User: The target is an HTH arsR-type domain-containing protein from Methanosarcinales, possibly just one domain of it: MCESETIEMILKNLTEMNEKLDKLIQLKTDINEKSNSEKVSLDVMTLISLPDHLRTTAATLFELGTATADSVAEVTQKERAVESNYLNQLVRMGHVRKQRTGRKVYFSIREN

The starting design is a 78-residue minibinder: SSAELRARVEALMREAGFEDEELSEQLIKDAYAIAALSGDEERTLLAASLAIQEIVADPKGVTEGDVTDVFVDHFNNL

Predicted complex (target, then binder):
């Protein structure tokens, strides 16, 4: 392998690393953006700090947007009461918003 | 003690006049799940009592999902 090919491989790897860093920087910038946007972002630092079971619930809710505990449980294949409890824990932690319409309770990822 | 928890929830239901069999079984299932998850049987029973009272006060159109939501909400607000 000539030195030219080794240098090209190093440059390619550095380019890929720069692209990944740019994506991470953009994610942090987006998290700091306040909202005129309908788009909801889930803070990466929050996800890292959560216990595995709450992370799964939060990620599922993020994919669904606004959902009942029933809908989250259908995706995670856990008991309805368990997911309802996890969602309410996420509400107390400040990560999830809860809104009641009659007896229906809807959850969504809270904007910062 | 699962059998004891069921008996206590059923007693709360009888006392309140909560008669719907399907909703009763849903509340009992939810109580088992929450007691196991939390380790707090007395908090579970208090939340069940509050849920039963709320449902009995306005029983029309209540679904099994509503039973779960009402019960867990009370549990988390205690």

Where do they meet?

Reply: All structures and binding effects here are computed, and none is measured. The binder's helix 2 lies against a helical stretch of the target around R80, A81 and N85. Its helix 4 runs along the same stretch to target N88 and R92, and also reaches strand residues K98, R100, K104 and V105. The binder's helix 3 meets target R100, and the loop after it meets target R103.

User: Taking each swap in the binder against the working design, the best so far, how would you classify A33M?

Reply: Affinity-reducing, by prediction. A33, in helix 2, only grazes target A81 and V82. With methionine the binder has no reliable placement, so no new contacts explain the loss. The starting design stays.

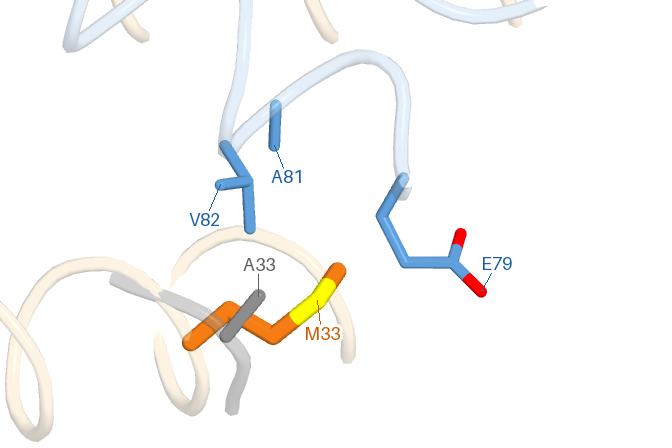
A33M beside target E79, A81 and V82, with the old side chain in gray, the new one in orange and target residues in blue. Throughout, dashed lines are the polar contacts of just the one model drawn; the description keeps to bonds found in a majority of the models.

User: Do D30M and F75R together favour binding or disfavour it?

Reply: They strongly disfavour it in the prediction. D30 in helix 2 rests on target A81, while F75 in helix 4 just brushes target N85. The variant's binding mode is uncertain, and either swap could be responsible.

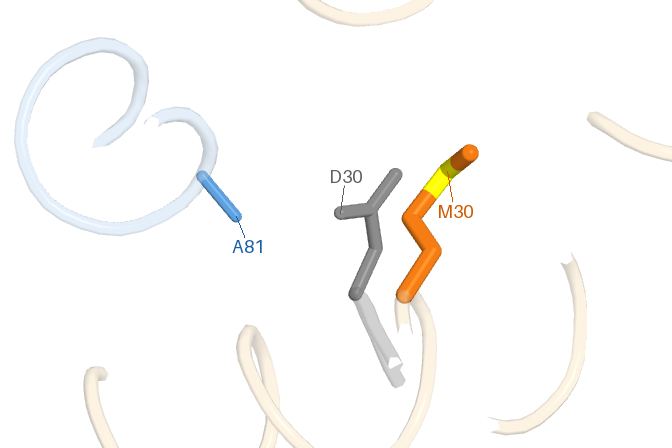
D30M near target A81, with the variant laid onto the earlier design's pose.

User: Does T68M hurt binding?

Reply: Yes, it is predicted to hurt badly. The binder's T68, in helix 4, sits against target R80 and A81. Methionine is longer and has no hydroxyl, so it may suit that spot poorly, though no dependable complex emerges to show this.

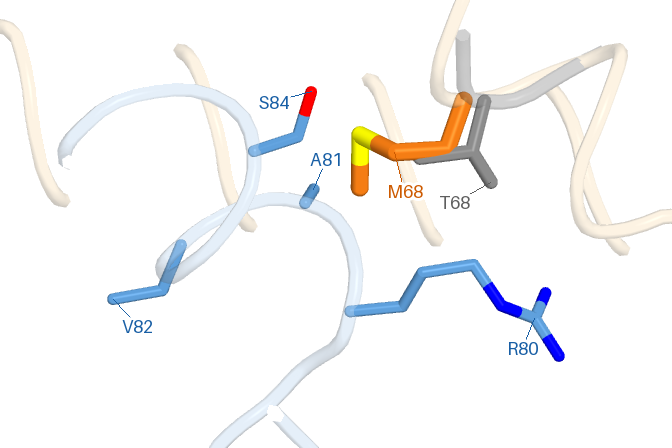
T68M overlaid on the earlier pose, with target R80, A81, V82 and S84.

User: How would you classify E64Q with T68R?

Reply: Strongly affinity-reducing, as modelled, with no clear docking position. Binder E64, in helix 4, hardly reaches target R80, whereas T68 lies against it. Removing a negative charge and adding a positive one near that arginine could be unfavourable, but the two effects can't be separated.

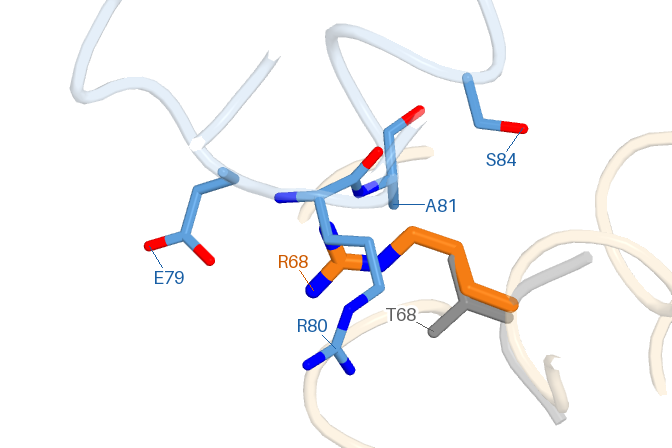
T68R superposed on the earlier pose, near target E79, R80, A81 and S84.

User: Is binding favoured or disfavoured by D66W plus D69F?

Reply: Heavily disfavoured, the prediction says. In helix 4, D66 leans on target R103 and forms a salt bridge with target K104, while D69 touches target V105. The variant has no settled pose. Trading acids for bulky aromatics beside a basic patch plausibly costs both attraction and fit.

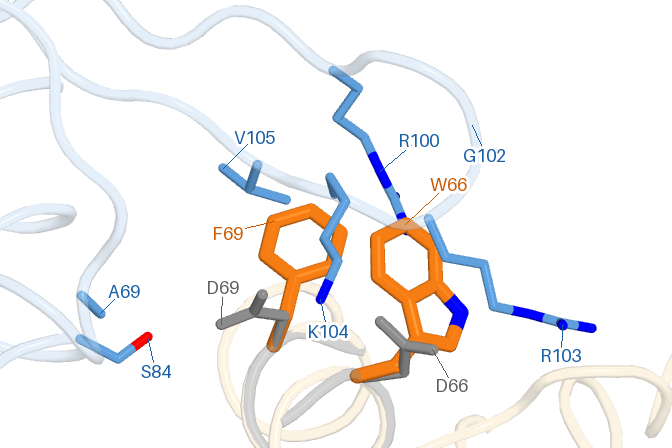
D66W and D69F on the earlier pose, with target R103, K104 and V105 among the residues drawn.

User: Do A3E and I34F hurt binding?

Reply: Yes, predicted binding falls sharply. A3, in helix 1, has no lasting contact with the target, while I34, in helix 2, packs against target A81 and N85. Crowding by phenylalanine is a reasonable suspicion, but the pose is uncertain and A3E can't be cleared.

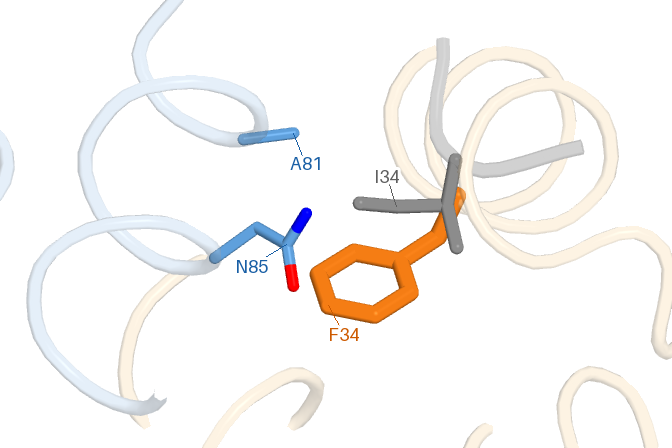
I34F beside target A81 and N85.

User: Which class does D69L fall into?

Reply: Affinity-reducing, by a wide computed margin. Leucine might seem a natural partner for target V105, which binder D69 touches, yet the variant finds no convincing placement. The aspartate's charge may matter here, with target R103 and K104 nearby.

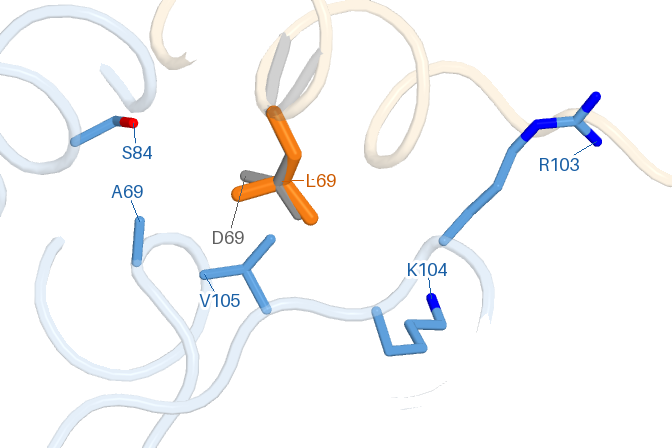
D69L laid onto the earlier pose, near target S84, R103, K104 and V105.

User: Does D30N with D69E favour binding or disfavour it?

Reply: It is expected to disfavour it greatly. Both swaps are conservative: D30N removes a charge beside target A81, and D69E lengthens an acid beside target V105. Even so, the binding mode becomes unclear, and the old contacts don't reveal which swap matters.

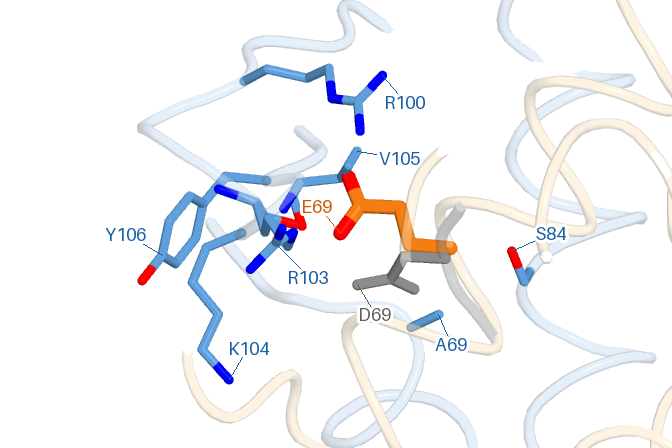
D69E overlaid on the earlier pose, near target R100, R103, K104 and V105.

User: Does T68V hurt?

Reply: Yes, severely in the model, and no trustworthy pose remains. Valine has nearly the shape of threonine, with a methyl replacing the hydroxyl. That suggests the spot against target R80 and A81 needs a polar group as well as a compact side chain. The starting design is still the working design.

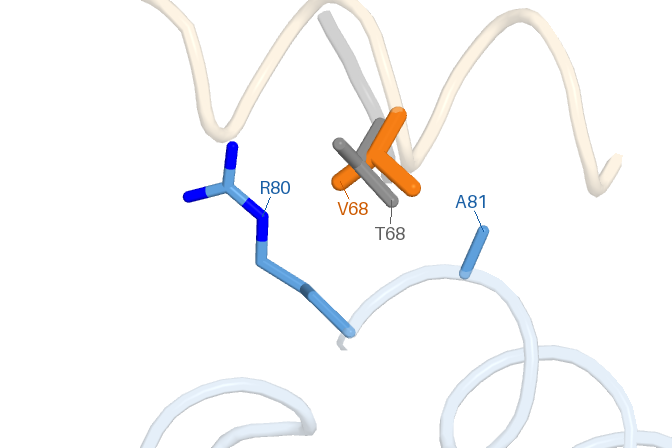
T68V beside target R80 and A81.

User: How would you classify D66E?

Reply: Strongly affinity-enhancing, by prediction. D66 packs on target R103 and pairs its charge with target K104. E66 packs on both, and its salt bridge goes to R103. Binder D69 also gains a hydrogen bond to the backbone of target V105. The extra methylene probably lets the acid lie along these long basic side chains. D66E joins the working design.

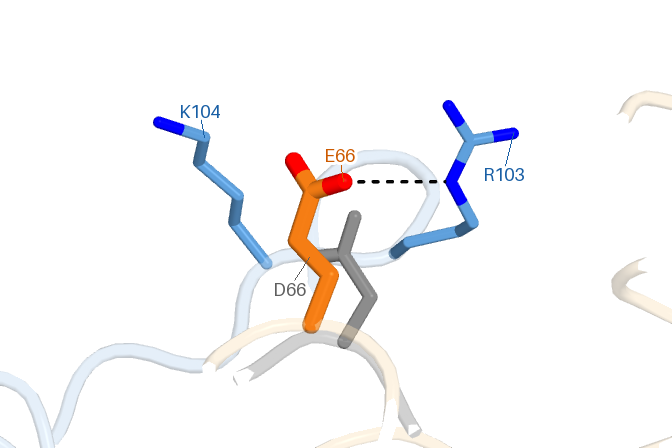
D66E with target R103 and K104.

User: Does E64P favour binding or disfavour it?

Reply: Neither, it seems, as predicted binding is about the same. Glutamate and proline alike only skim target R80. The position is near the start of helix 4, where proline is often tolerated, and its charge appears to add little. The working design keeps E64.

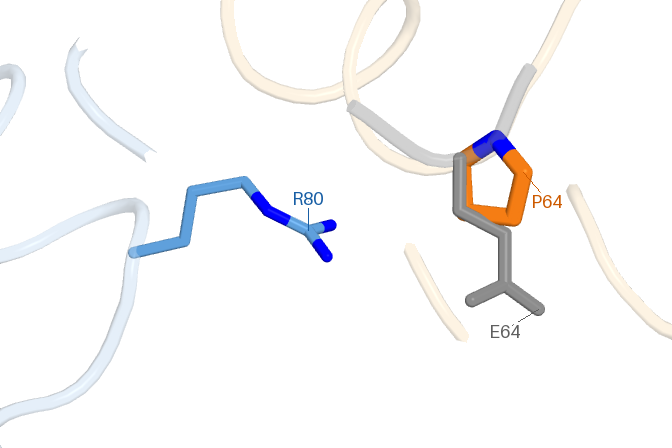
E64P near target R80.

User: Do K29P and E66L hurt binding?

Reply: Yes, the computed loss is large, and the complex is no longer well defined. K29 lies against target E79, and proline could disrupt helix 2 there. Leucine at 66 cannot make the glutamate's salt bridge to target R103. Either could be enough, and neither is kept.

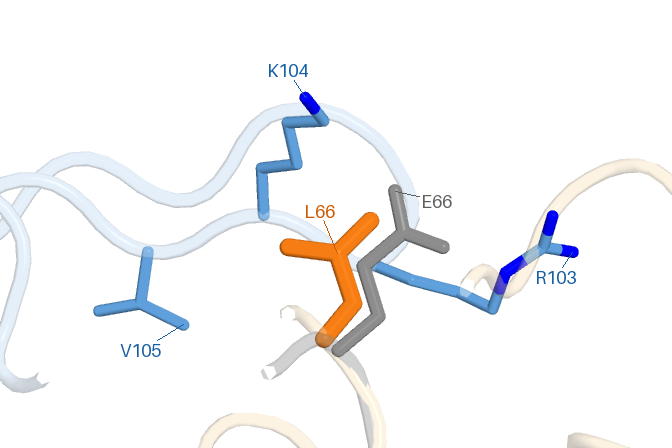
E66L superposed on the earlier pose, with target R103, K104 and V105.

User: How does A33Y classify?

Reply: As markedly affinity-enhancing in the prediction. Alanine scarcely reaches target E79, A81 and V82, but tyrosine packs against E79 and V82. Binder K29 gains a salt bridge to target E79, and binder D69 and D73 settle against target K104 and V105 respectively, although binder V72 leaves target A81.

Bulk alone seems an unlikely explanation, given methionine's result. A flat ring with a polar tip may suit this partly hydrophobic, partly charged surface, though methionine was tried without D66E. A33Y is carried forward.

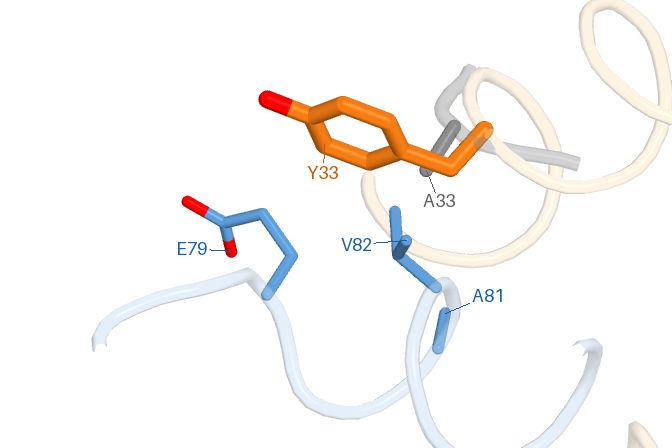
A33Y with target E79, A81 and V82.

User: Do Q26E and N76Q favour binding or disfavour it?

Reply: They favour it, as modelled. In helix 2, Q26's hydrogen bond to target R80 becomes a salt bridge with E26. In helix 4, Q76 does what N76 did, resting on target N88 and hydrogen bonding to target R92. Binder T68 also gains a hydrogen bond to target R80, and binder D73 packs on target R100. The new charge pair is a plausible contributor, but neither swap is tested alone. Both enter the working design.

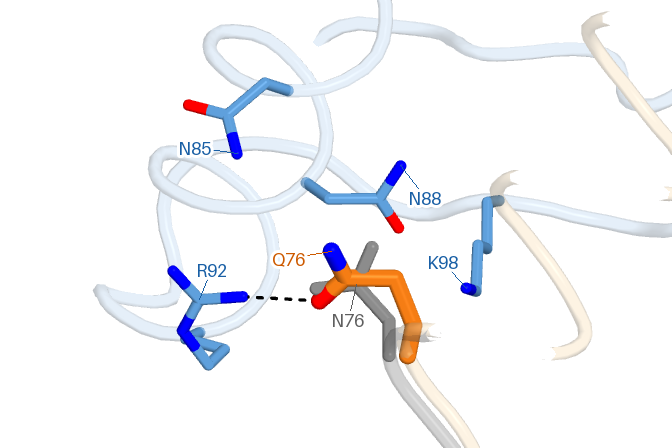
N76Q with target N85, N88, R92 and K98.

User: Does E66K hurt binding?

Reply: Yes, it is predicted to do great harm. E66 lies along target R103 and K104 and pairs with R103. Lysine would bring a positive charge to those positive residues, so repulsion is the likely reason that no reliable pose is found. E66 stays.

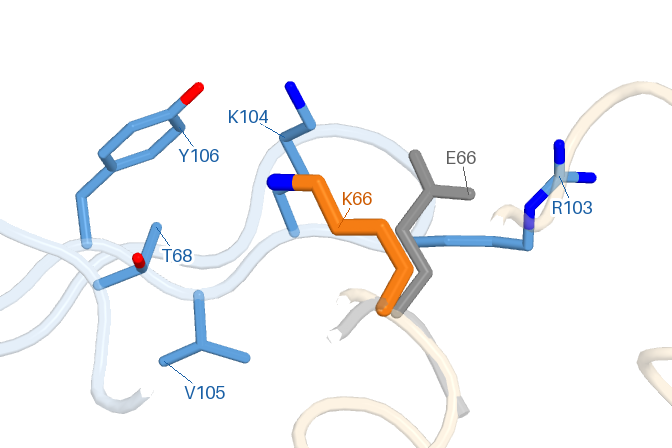
E66K laid onto the earlier pose, near target R103, K104 and V105.

User: What class is E26K?

Reply: Strongly affinity-reducing, according to the model. The salt bridge to target R80 gives way to a lysine close to that same positive charge. Binder T68 loses its hydrogen bond to R80, binder E66 and D69 stop packing on target K104, and binder R43 comes near the like-charged target R92. New contacts, from binder I34 to target N85 and a salt bridge from E66 to K104, apparently don't compensate. E26 stays.

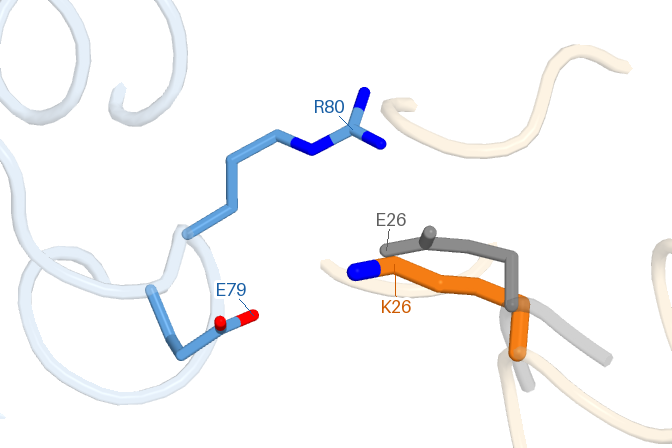
E26K beside target E79 and R80.

User: Does K60W with D69E favour binding or disfavour it?

Reply: It disfavours it, by prediction. Loop residue 60 hydrogen bonds to target R103 through the backbone, and tryptophan preserves that. E69 still touches target V105, but loses the aspartate's hydrogen bond to the V105 backbone and its packing on target K104. Binder D73 loses contact with V105 too. This hints that glutamate is too long here, although K60W may share the blame. Neither is kept.

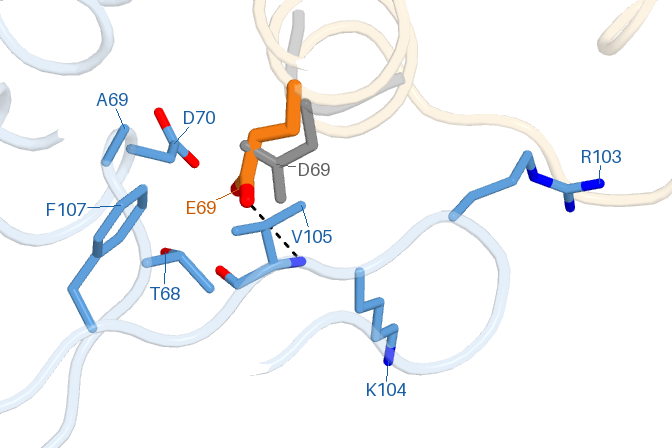
D69E with target R103, K104 and V105 among its neighbours.

User: Does D73K hurt?

Reply: Yes, expected binding drops steeply. D73, in helix 4, forms salt bridges with target K98 and R100 and packs on R100 and V105. The variant can't be placed with confidence, probably because lysine turns that attraction into repulsion. D73 stays.

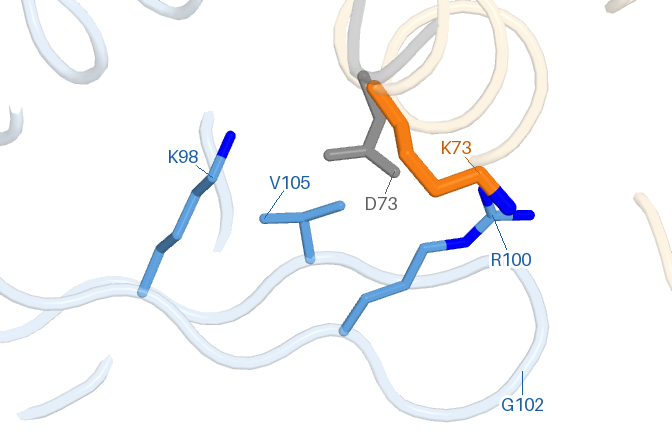
D73K overlaid on the earlier pose, with target K98, R100 and V105.

User: How would you classify T68S?

Reply: Affinity-reducing, as computed. Binder T68 hydrogen bonds to target R80 and packs on R80 and A81, while serine retains only the packing on R80. Serine has the hydroxyl but lacks the methyl, which may both reach A81 and orient the hydroxyl. Together with the valine result, this suggests that both groups matter. T68 stays.

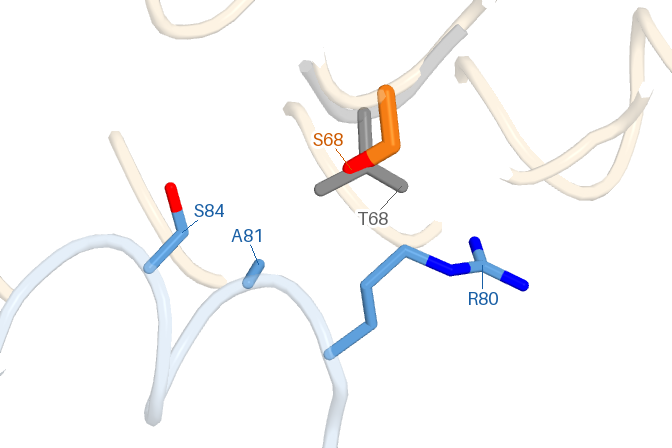
T68S with target R80, A81 and S84.

User: Which design is best overall?

Reply: The one carrying Q26E, A33Y, D66E and N76Q. It is predicted to bind far better than the start, with a confidently modelled interface.

Its sequence is: SSAELRARVEALMREAGFEDEELSEELIKDAYYIAALSGDEERTLLAASLAIQEIVADPKGVTEGEVTDVFVDHFQNL

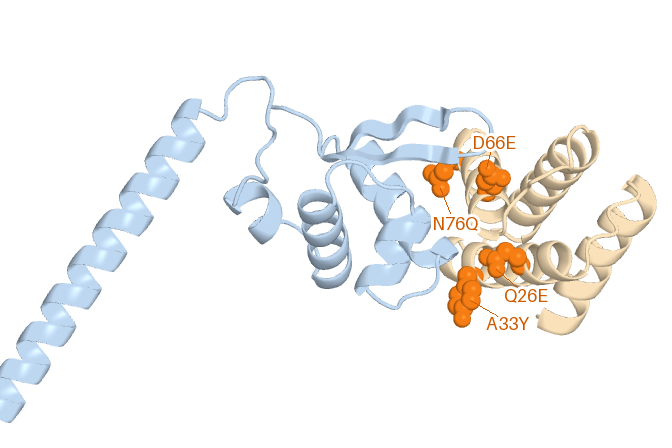
The whole final complex, with the target pale blue, the binder pale orange and the side chains that differ from the start as orange spheres.

User: What does this target want from a binder?

Reply: The predictions favour acids of the right length facing its basic residues. That means binder E66 against target R103 and K104, D73 between target K98 and R100, and E26 at target R80. Lysine at any of these positions is strongly disfavoured. At binder position 69 they favour aspartate, which hydrogen bonds to the backbone of target V105, though leucine is the only replacement tested alone.

On the target's helical stretch, they favour threonine at binder position 68, against R80 and A81, and tyrosine at 33, against E79 and V82. Binder K29, D30, I34, L37 and Q76 add contacts along this side, while E54 pairs with target R100 and the loop at 58 to 62 holds target R103. Their individual preferences remain unresolved. Position 64 accepts proline with little predicted change.

Besides reversed charges, the swaps to avoid on these predictions are methionine at 33, leucine at 69, and anything longer, smaller or less polar than threonine at 68.